The target is a CENP-V/GFA domain-containing protein from Parvularculaceae.

Target sequence: MTDLNFQCRCGAVKGVAHDAGGSMGIRVVCYCADCQAFAHFLQCEDEYLDAAGGSDIYQTSPSRLEVTEGKDRLKSVILGPDAKLHRFYASCCMTPIVNTIPGRKLPFAGTLARNYDASRREEVFGAPKTAVFAKYAQGEPVTKAKIATPFLILDLMRRATAEWMSGRSKENVFLDAEDEGLITPHVLTAEERAALDARAAASASERAARA

Starting minibinder sequence: MKFTEEDLEEFKEKFSKLSGNSFAAQLFVEIVFTLMNGGNPEKIFELLEKYLKHNYPDEDFGEDDEESFFDLLEKMVDEMEDLYKEFLKELFDR

This is the structural model for those sequences.
């Protein structure tokens, strides 16, 4: 059992991923439009997106995540009227922390690998297993898609089934904070989301013009 | 608690009669029993793959689209949650 510390960029928000690098998590690089938009919403794209717009994600069950300091600095955003995920960030330094599915049916939490202890994270997590949603990459994906989507869904359902059987599927400290009224999600309008998508596209064109 | 092969077949038969999708119900019971008896990940992955191929044979799993991914996932979660609730009722009513 390996615990791995994470923190926001300024250090005010700290947490732990329990059983890090085990069979209940997977490291992927996500190129989806939502992950790109989230980085641009936080204005951290230069630090958190790779050259093709990929986010380095350690995806695990919310039951494995604990916030140990700075919970009062967390805010959440929903990236548009139809967006599926609640995305939590440290408002002190605009650091992405976790993306999670509301409703507590499916235990799903995407964390940012970059936030984990740099001296240990590569040994603990290993290299990303695959890219996901690579068709949304801005240019050539830095990490290749190696695992077909159906197998990723099956792996997620395997992990969800294990959480359902262990009685831990509803444990989510981030959704607890929303349910308790400590965090109120900010829902972007369609116009605000379109502006983020335009910024992501412009950023890619600027990088391509410089190369 | 360890469950026998006889327990497994009993629950598979019960669930196939209660479900509108008896094949999926039997696979779900096997997943649960595999987890309760030590949780062989490769066996669980095989069973879920059979479930996916049986219940969604015409789905385009090659489409790498975030919205389609989460829509399919929500559908699968709803179906499996219903089976899980029924399984708990049968397990704890024994």
């Amino acid at each position: 059992m390996t615990d791995l510390n994470f923190q926001c960029r300024c250090g005010a928000v700290k947490g732990v991923a329990h059983d890090a690098g085990g069979s209940m998590g997977i490291r992927v690089v996500c190129y989806c439009a939502d992950c790109q938009a989230f980085a641009h919403f936080l204005q951290c794209e230069d630090e958190y997106l790779d050259a093709a717009g990929g986010s380095d994600i350690y995806q695990t069950s919310p039951s494995r995540l604990e916030v140990t300091e700075g919970k009062d600095r967390l805010k959440s955003v929903i990236l548009g009227p139809d967006a599926k995920l609640h995305r939590f960030y440290a408002s002190c330094c605009m650091t992405p922390i976790v993306n999670t599915i509301p409703g507590r049916k499916l235990p799903f939490a995407g964390t940012l690998a970059r936030n984990y202890d740099a001296s240990r994270r590569e040994e603990v997590f290993g290299a990303p297993k695959t890219a996901v949603f690579a068709k949304y990459a801005q240019g050539e994906p830095v990490t290749k898609a190696k695992i077909a989507t159906p197998f990723l869904i099956l792996d997620l359902m395997r992990r969800a089934t294990a959480e359902w059987m262990s009685g831990r599927s509803k444990e989510n400290v981030f959704l607890d904070a929303e349910d308790e009224g400590l965090i109120t999600p900010h829902v972007l309008t369609a116009e605000e989301r379109a502006a983020l998508d335009a910024r992501a596209a412009a950023s890619a064109s600027e990088r391509a013009a410089r190369a | 608690m360890k469950f026998t092969e006889e327990d497994l077949e009993e629950f598979k038969e019960k669930f196939s009669k209660l479900s509108g999708n008896s094949f999926a119900a039997q696979l779900f019971v096997e997943i649960v029993f595999t987890l309760m008896n030590g949780g062989n990940p490769e066996k669980i992955f095989e069973l879920l793959e059979k479930y996916l191929k049986h219940n969604y044979p015409d789905e385009d799993f090659g489409e790498d689209d975030e919205e389609s991914f989460f829509d399919l996932l929500e559908k699968m979660v709803d179906e499996m949650e219903d089976l899980y609730k029924e399984f708990l009722k049968e397990l704890f009513d024994r």

Every structure and effect described here comes from computational prediction of the interface, not from measurement.

## Position 81

Does p.Glu81Leu turn the starting design into a better or a worse binder?

A better one, by prediction. In helix 4, Glu81 forms a salt bridge with the target's Lys105. Leucine gives up that charge pair but still lies against Lys105 and also reaches the target's Trp164. The added nonpolar contact probably outweighs the loss, even though binder Asp64 also loses hydrogen bonds to the target's backbone. This mutant becomes the baseline.

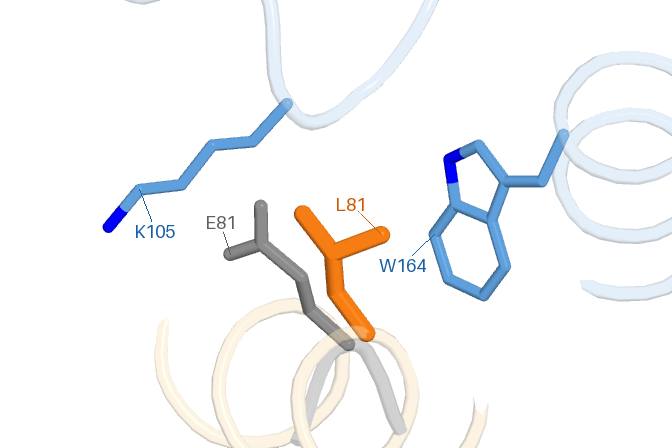
The site of p.Glu81Leu, with the old side chain gray, the new one orange, and target Lys105 and Trp164 blue. Here and below, any dashes link polar atoms that lie close in one sampled model; a bond that most other predictions lack is treated as absent in the text.

## Positions 61 and 84

If p.Phe61Met and p.Tyr84Met went into the binder, would the complex be more or less stable?

Less stable in the model, which cannot place the binder reliably. In the baseline, loop residue Phe61 rests on target Thr149, Pro150 and Ile153, while Tyr84 in helix 4 covers target Trp164 and Met165. Flexible methionines may fill these sites less well, though neither mutation can be singled out. The baseline stays.

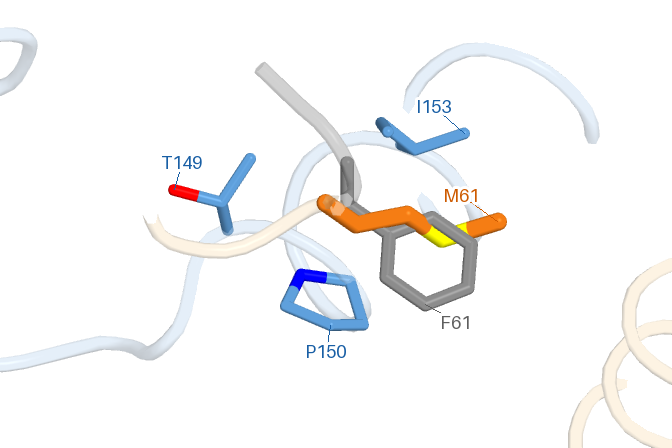
The site of p.Phe61Met, with target Thr149, Pro150 and Ile153.

## Position 63

Does p.Glu63Gln leave binding intact?

Yes, predicted binding is essentially untouched. Loop residue Glu63 hydrogen-bonds to target Thr149, whereas glutamine only grazes target Phe133. Neither that bond nor the negative charge seems to matter much. The baseline keeps glutamate.

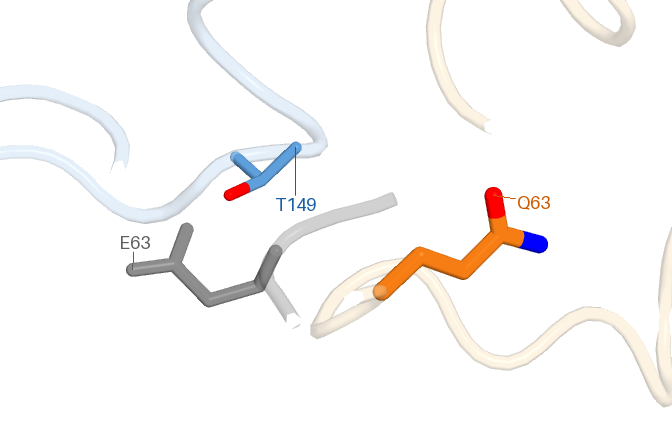
The site of p.Glu63Gln, with target Thr149.

## Positions 64 and 70

With p.Asp64Pro and p.Phe70Tyr, is binding increased, decreased or unchanged?

Increased, as computed. In the loop, Asp64 touches target Lys135 and bonds through its backbone to target Tyr136; proline shifts that hydrogen bond to Lys135 and leans on target Thr149. In helix 4, Tyr70 retains phenylalanine's contacts with target Lys84, Leu85 and Ile101 but loses Phe108. Proline may steady the loop, although its share of the gain is unknown. Both mutations join the baseline.

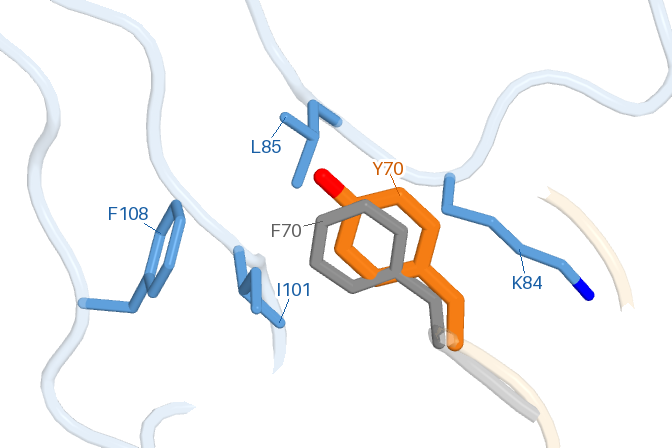
The site of p.Phe70Tyr, with target Lys84, Leu85, Ile101 and Phe108.

## Position 49

Would you expect p.Glu49Arg to make a better or a worse binder?

A far worse one is predicted, with no dependable binding arrangement. Glu49 in helix 3 lies against target Leu154. Arginine is longer and reverses the charge, which might be unwelcome beside a target helix carrying Arg158, but the contacts alone do not explain so large a drop. The baseline stays.

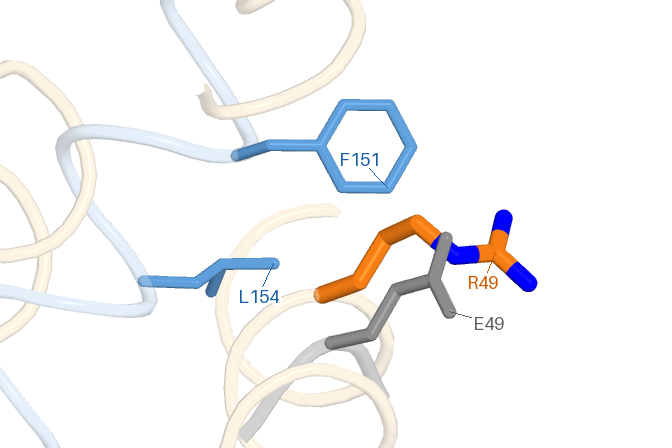
The p.Glu49Arg mutant laid onto the baseline's pose, with target Phe151 and Leu154.

## Positions 73 and 84

Would p.Leu73Lys with p.Tyr84Phe make the complex more or less stable?

Much less stable, according to the model, and the binder's placement becomes uncertain. Leu73 in helix 4 sits among target Leu106, Ile153 and Leu156, where burying a charged lysine would probably be costly. Tyr84, against target Trp164 and Met165, loses its hydroxyl at the same time and may share the blame. Neither mutation is kept.

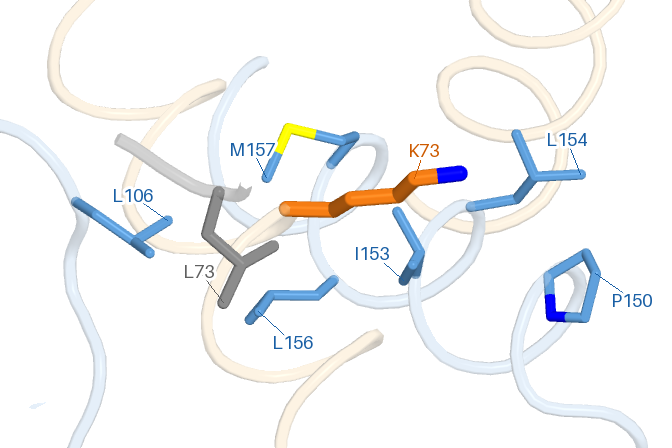
The p.Leu73Lys site laid onto the baseline's pose, with target residues including Leu106, Ile153 and Leu156.

## Positions 45 and 72

Do p.Phe45Gly and p.Leu72Met leave binding intact?

Yes, computed binding is about the same. Phe45 in helix 3 covers target Phe151 and Leu154, while glycine scarcely reaches Leu154. Residue 72 in helix 4 only brushes target Ile153 in either form. Binder Ile44 and Leu48 shift their contacts toward target Leu154 and Pro150, perhaps making up for the missing ring. The baseline is retained.

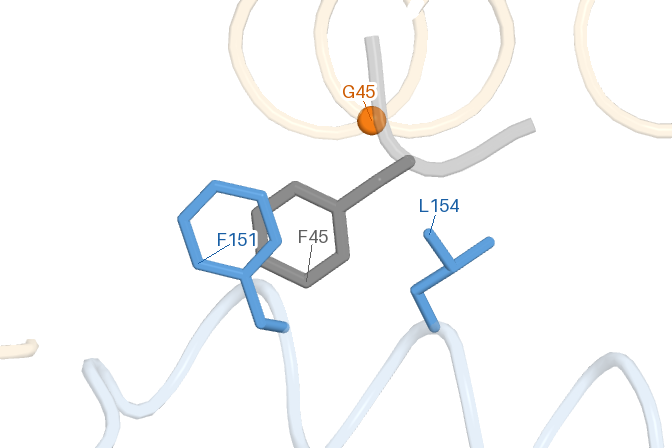
The p.Phe45Gly site, with the old binder laid onto the new pose beside target Phe151 and Leu154.

## Positions 71 and 78

How would you classify binding after p.Asp71Glu and p.Asp78Gln: increased, decreased or unchanged?

Sharply decreased in the prediction, which settles on no clear pose. These helix 4 aspartates form salt bridges, Asp71 with target Lys84 and Asp78 with target Lys105. Glutamate keeps the charge on a longer arm, and glutamine removes it. Disturbing either pairing could account for the loss. Both aspartates stay.

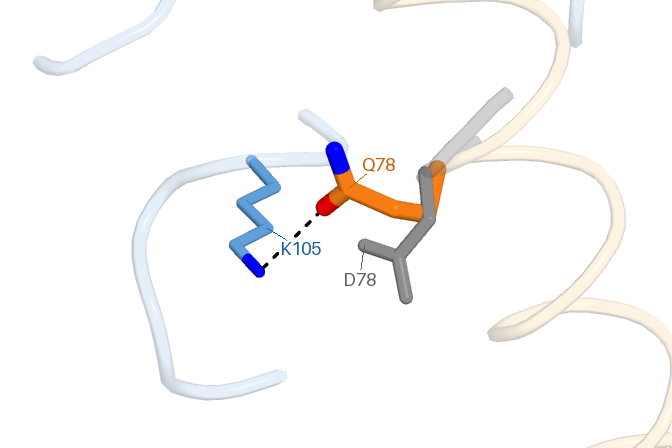
The site of p.Asp78Gln, with target Lys105.

## Positions 35 and 81

Do p.Leu35Ile and p.Leu81Ala yield a better or a worse binder?

A far worse one by prediction, without a trustworthy pose. Leu35 in helix 2 meets target Thr161 and Met165, and Leu81 meets target Lys105 and Trp164. Alanine is probably too short to reach the latter pair, while isoleucine's branching near the backbone may alter the fit at 35. The baseline keeps both leucines.

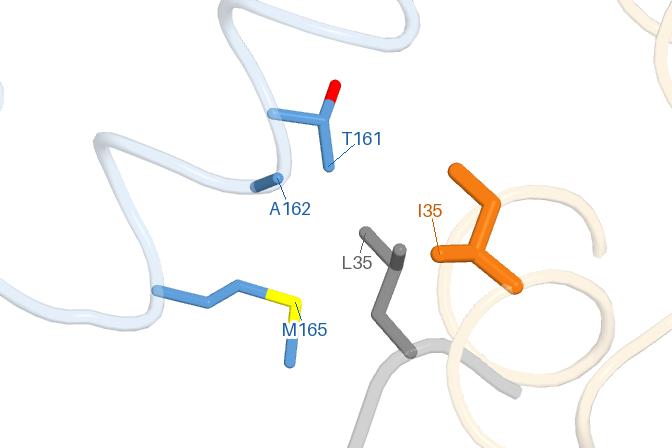
The site of p.Leu35Ile, with target Thr161, Ala162 and Met165.

## Positions 52 and 63

If the binder carried p.Leu52Lys and p.Glu63Ala, would the complex be more or less stable?

Much less stable, as modelled, with the docking left unresolved. Leu52 in helix 3 touches target Leu154. Glu63 bonds to target Lys135 through its backbone, which alanine could also do. Suspicion therefore leans toward the charge introduced at a nonpolar contact, though lysine is not tested alone. The baseline stays.

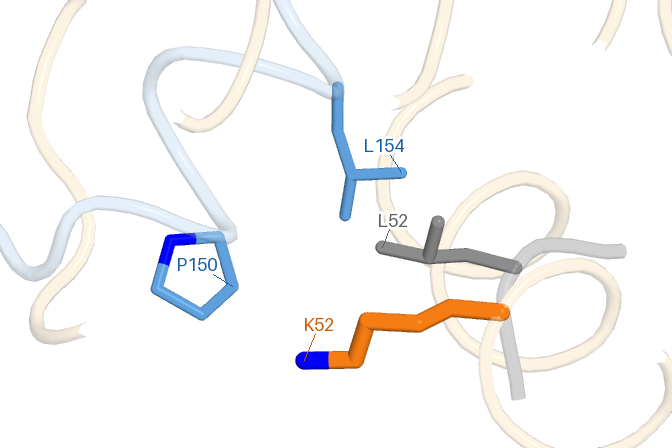
The p.Leu52Lys site laid onto the baseline's pose, with target Pro150 and Leu154.

## Positions 32 and 73

Do p.Val32Ala and p.Leu73Tyr leave binding intact?

No, they severely impair predicted binding, and no reliable complex emerges. Val32 in helix 2 touches target Met165, and alanine shortens that reach. Tyrosine brings a bulky, polar-tipped ring to where Leu73 fits among target Leu106, Ile153 and Leu156. A gap at one site, crowding at the other, or both may be responsible. Neither is carried forward.

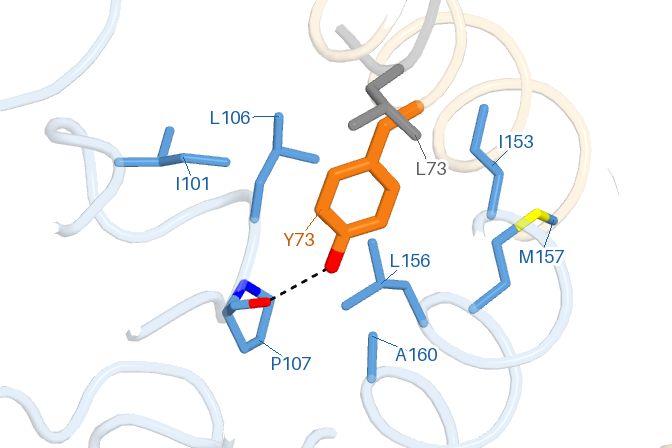
The site of p.Leu73Tyr, with target residues including Leu106, Ile153, Leu156 and Met157.

## Positions 49 and 65

Is binding increased, decreased or unchanged by p.Glu49Arg together with p.Asp65Tyr?

Greatly decreased, by computation, and the binder cannot be placed with confidence. Glu49 contacts target Leu154, while loop residue Asp65 only skims target Phe133, Lys135 and Tyr136. Arginine at 49 causes a large drop by itself, so this mutant says little about the tyrosine. The baseline stays.

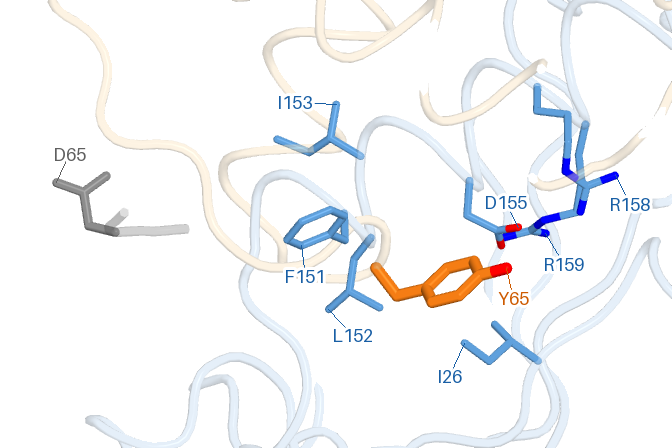
The p.Asp65Tyr site laid onto the baseline's pose, with target residues including Phe151, Leu152, Asp155 and Arg158.

## Positions 59 and 61

Could you judge whether p.Glu59Phe and p.Phe61Ile make a better or a worse binder?

A far better one, the model predicts. Loop residue Glu59 has no lasting contact with the target, but phenylalanine settles onto target Thr149 and Ile153. Ile61 gives up Ile153 while keeping the backbone hydrogen bond to Thr149 and the contact with target Pro150. Binder Ile31 also gains target Leu154 and Thr161 as other contacts rearrange. Broader nonpolar coverage of this target helix plausibly explains the gain, which belongs to the pair. Both enter the baseline.

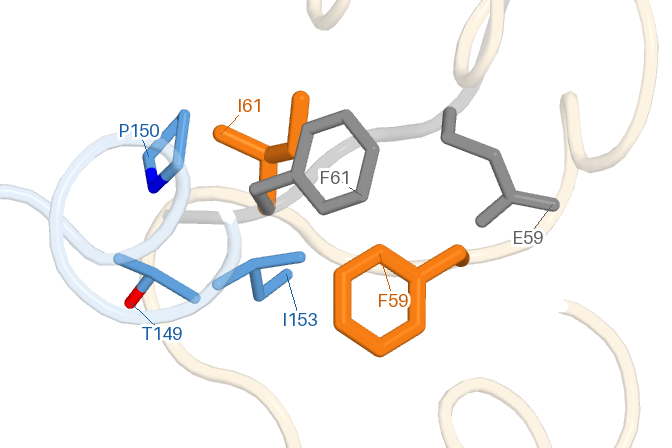
The sites of p.Glu59Phe and p.Phe61Ile, with target Thr149, Pro150 and Ile153.

## Position 45

If p.Phe45Tyr went into the binder, would the complex be more or less stable?

About equally stable in the prediction. Either ring lies against target Pro150 and Phe151, and the added hydroxyl finds no new partner on the target. The baseline keeps phenylalanine.

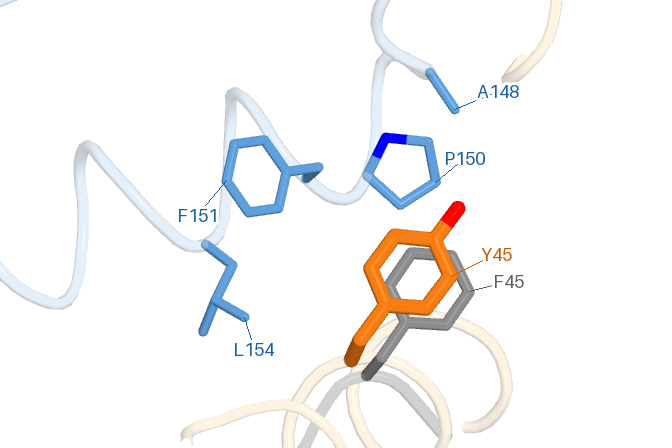
The site of p.Phe45Tyr, with target Ala148, Pro150, Phe151 and Leu154.

## Positions 66 and 84

Do p.Glu66Pro and p.Tyr84Leu leave binding intact?

No, they impair modelled binding. Glu66, early in helix 4, touches target Cys32, Asp34 and Phe133. Proline removes a like-charge encounter with Asp34, but also the hydrogen bonds to that residue's backbone and to target Tyr136. Leu84 still touches target Trp164, yet loses tyrosine's bond to its backbone and the contact with target Met165. Losses at either site may matter. The baseline stays.

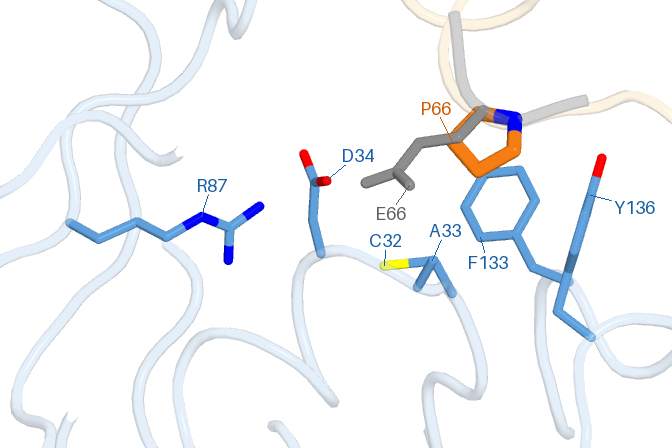
The site of p.Glu66Pro, with target residues including Cys32, Asp34, Phe133 and Tyr136.

## Position 61

Would you class binding with p.Ile61Asp as increased, decreased or unchanged?

Strongly decreased, by prediction. Ile61 rests on target Pro150 and makes a backbone hydrogen bond to target Thr149. Aspartate loses the bond and hardly reaches target Ala148 and Pro150. A short, charged side chain probably prefers water to this nonpolar surface, loosening the loop. Isoleucine stays.

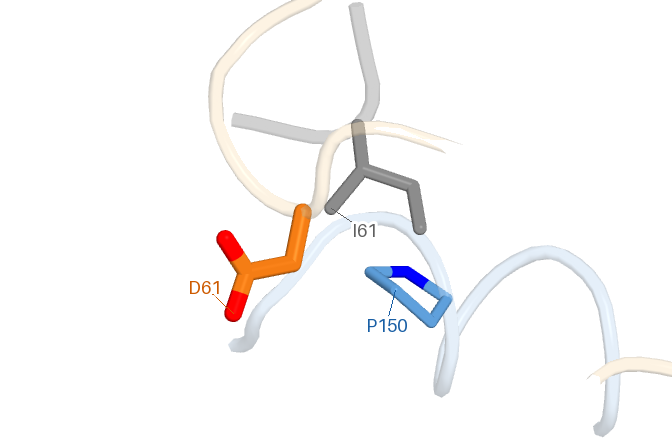
The site of p.Ile61Asp, with target Pro150.

## Positions 44 and 80

Do p.Ile44Leu and p.Met80Tyr turn this into a better or a worse binder?

A worse one, as computed. Residue 44 in helix 3 touches target Leu154 either way, and Tyr80 in helix 4 adds target Met157 to the existing contact with Trp164. However, binder Ile31, Phe59 and Met76 lose contact with target Leu154, Ile153 and Met157, respectively. The larger ring or the reshaped residue 44 may disturb the wider fit. Neither is kept.

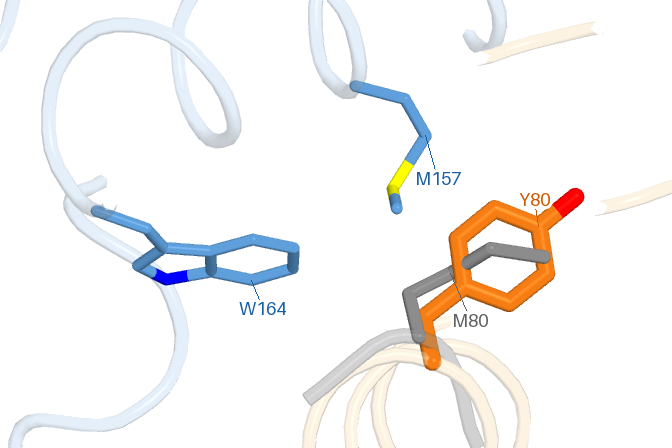
The site of p.Met80Tyr, with target Met157 and Trp164.

## Positions 34 and 45

With p.Thr34Ser and p.Phe45Val in the binder, would the complex be more or less stable?

More stable, the model suggests. Thr34 in helix 2 has no consistent target partner, whereas serine hydrogen-bonds to target Arg158 through both side chain and backbone. Val45 keeps target Pro150 and Phe151 and adds Leu154, and binder Ile31 also reaches Arg158. The smaller side chains may let the helices sit closer, though their contributions cannot be separated. Both are kept.

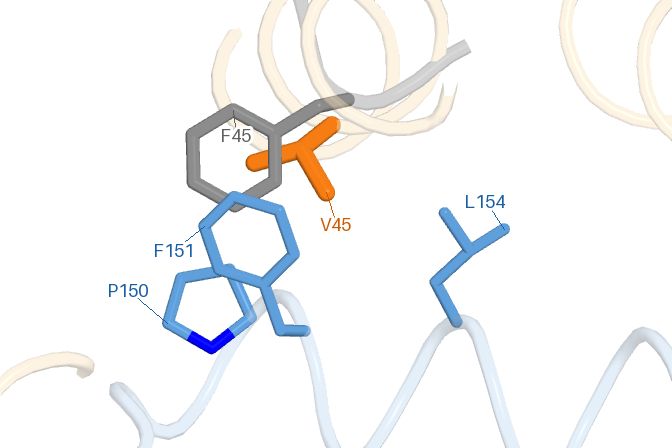
The site of p.Phe45Val, with target Pro150, Phe151 and Leu154.

## What does this target want from a binder?

The last mutant is the best overall and is predicted to bind far better than the start. It carries p.Thr34Ser, p.Phe45Val, p.Glu59Phe, p.Phe61Ile, p.Asp64Pro, p.Phe70Tyr and p.Glu81Leu.

Final sequence: MKFTEEDLEEFKEKFSKLSGNSFAAQLFVEIVFSLMNGGNPEKIVELLEKYLKHNYPDFDIGEPDEESFYDLLEKMVDEMLDLYKEFLKELFDR

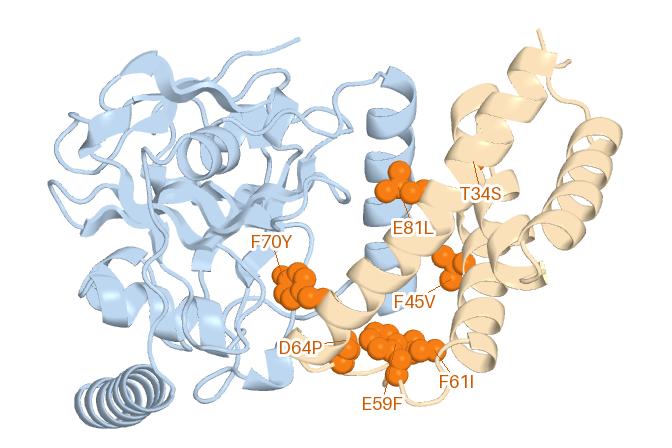
The whole final complex, with the target pale blue, the binder pale orange, and side chains that differ from the start as orange spheres.

The predictions favor nonpolar coverage of the target's helical stretch from Thr149 to Met165. Binder Phe59 and Ile61 cover its beginning; Ile31, Leu35, Ile44, Leu48, Phe69, Leu73 and Met76 line its length; and Val77, Met80, Leu81 and Tyr84 gather around target Trp164. Leucine is preferred to glutamate at 81, even at the cost of a salt bridge. Position 45 is permissive, accepting side chains of very different sizes.

Around this core, the favored designs keep binder Asp71 and Asp78 opposite target Lys84 and Lys105, and a tyrosine at 84 that can bond to the target's backbone. Serine at 34, proline at 64 and tyrosine at 70 each arrive in a favorable pair, so their individual worth is uncertain.

The clearest things to avoid are arginine at binder position 49 and aspartate at 61, each strongly disfavored alone. With less certainty, because the evidence comes from paired mutations, the predictions also argue against lysine at 52 or 73, tyrosine at 73 or 80, alanine at 81, and replacing Tyr84 or the two salt-bridging aspartates.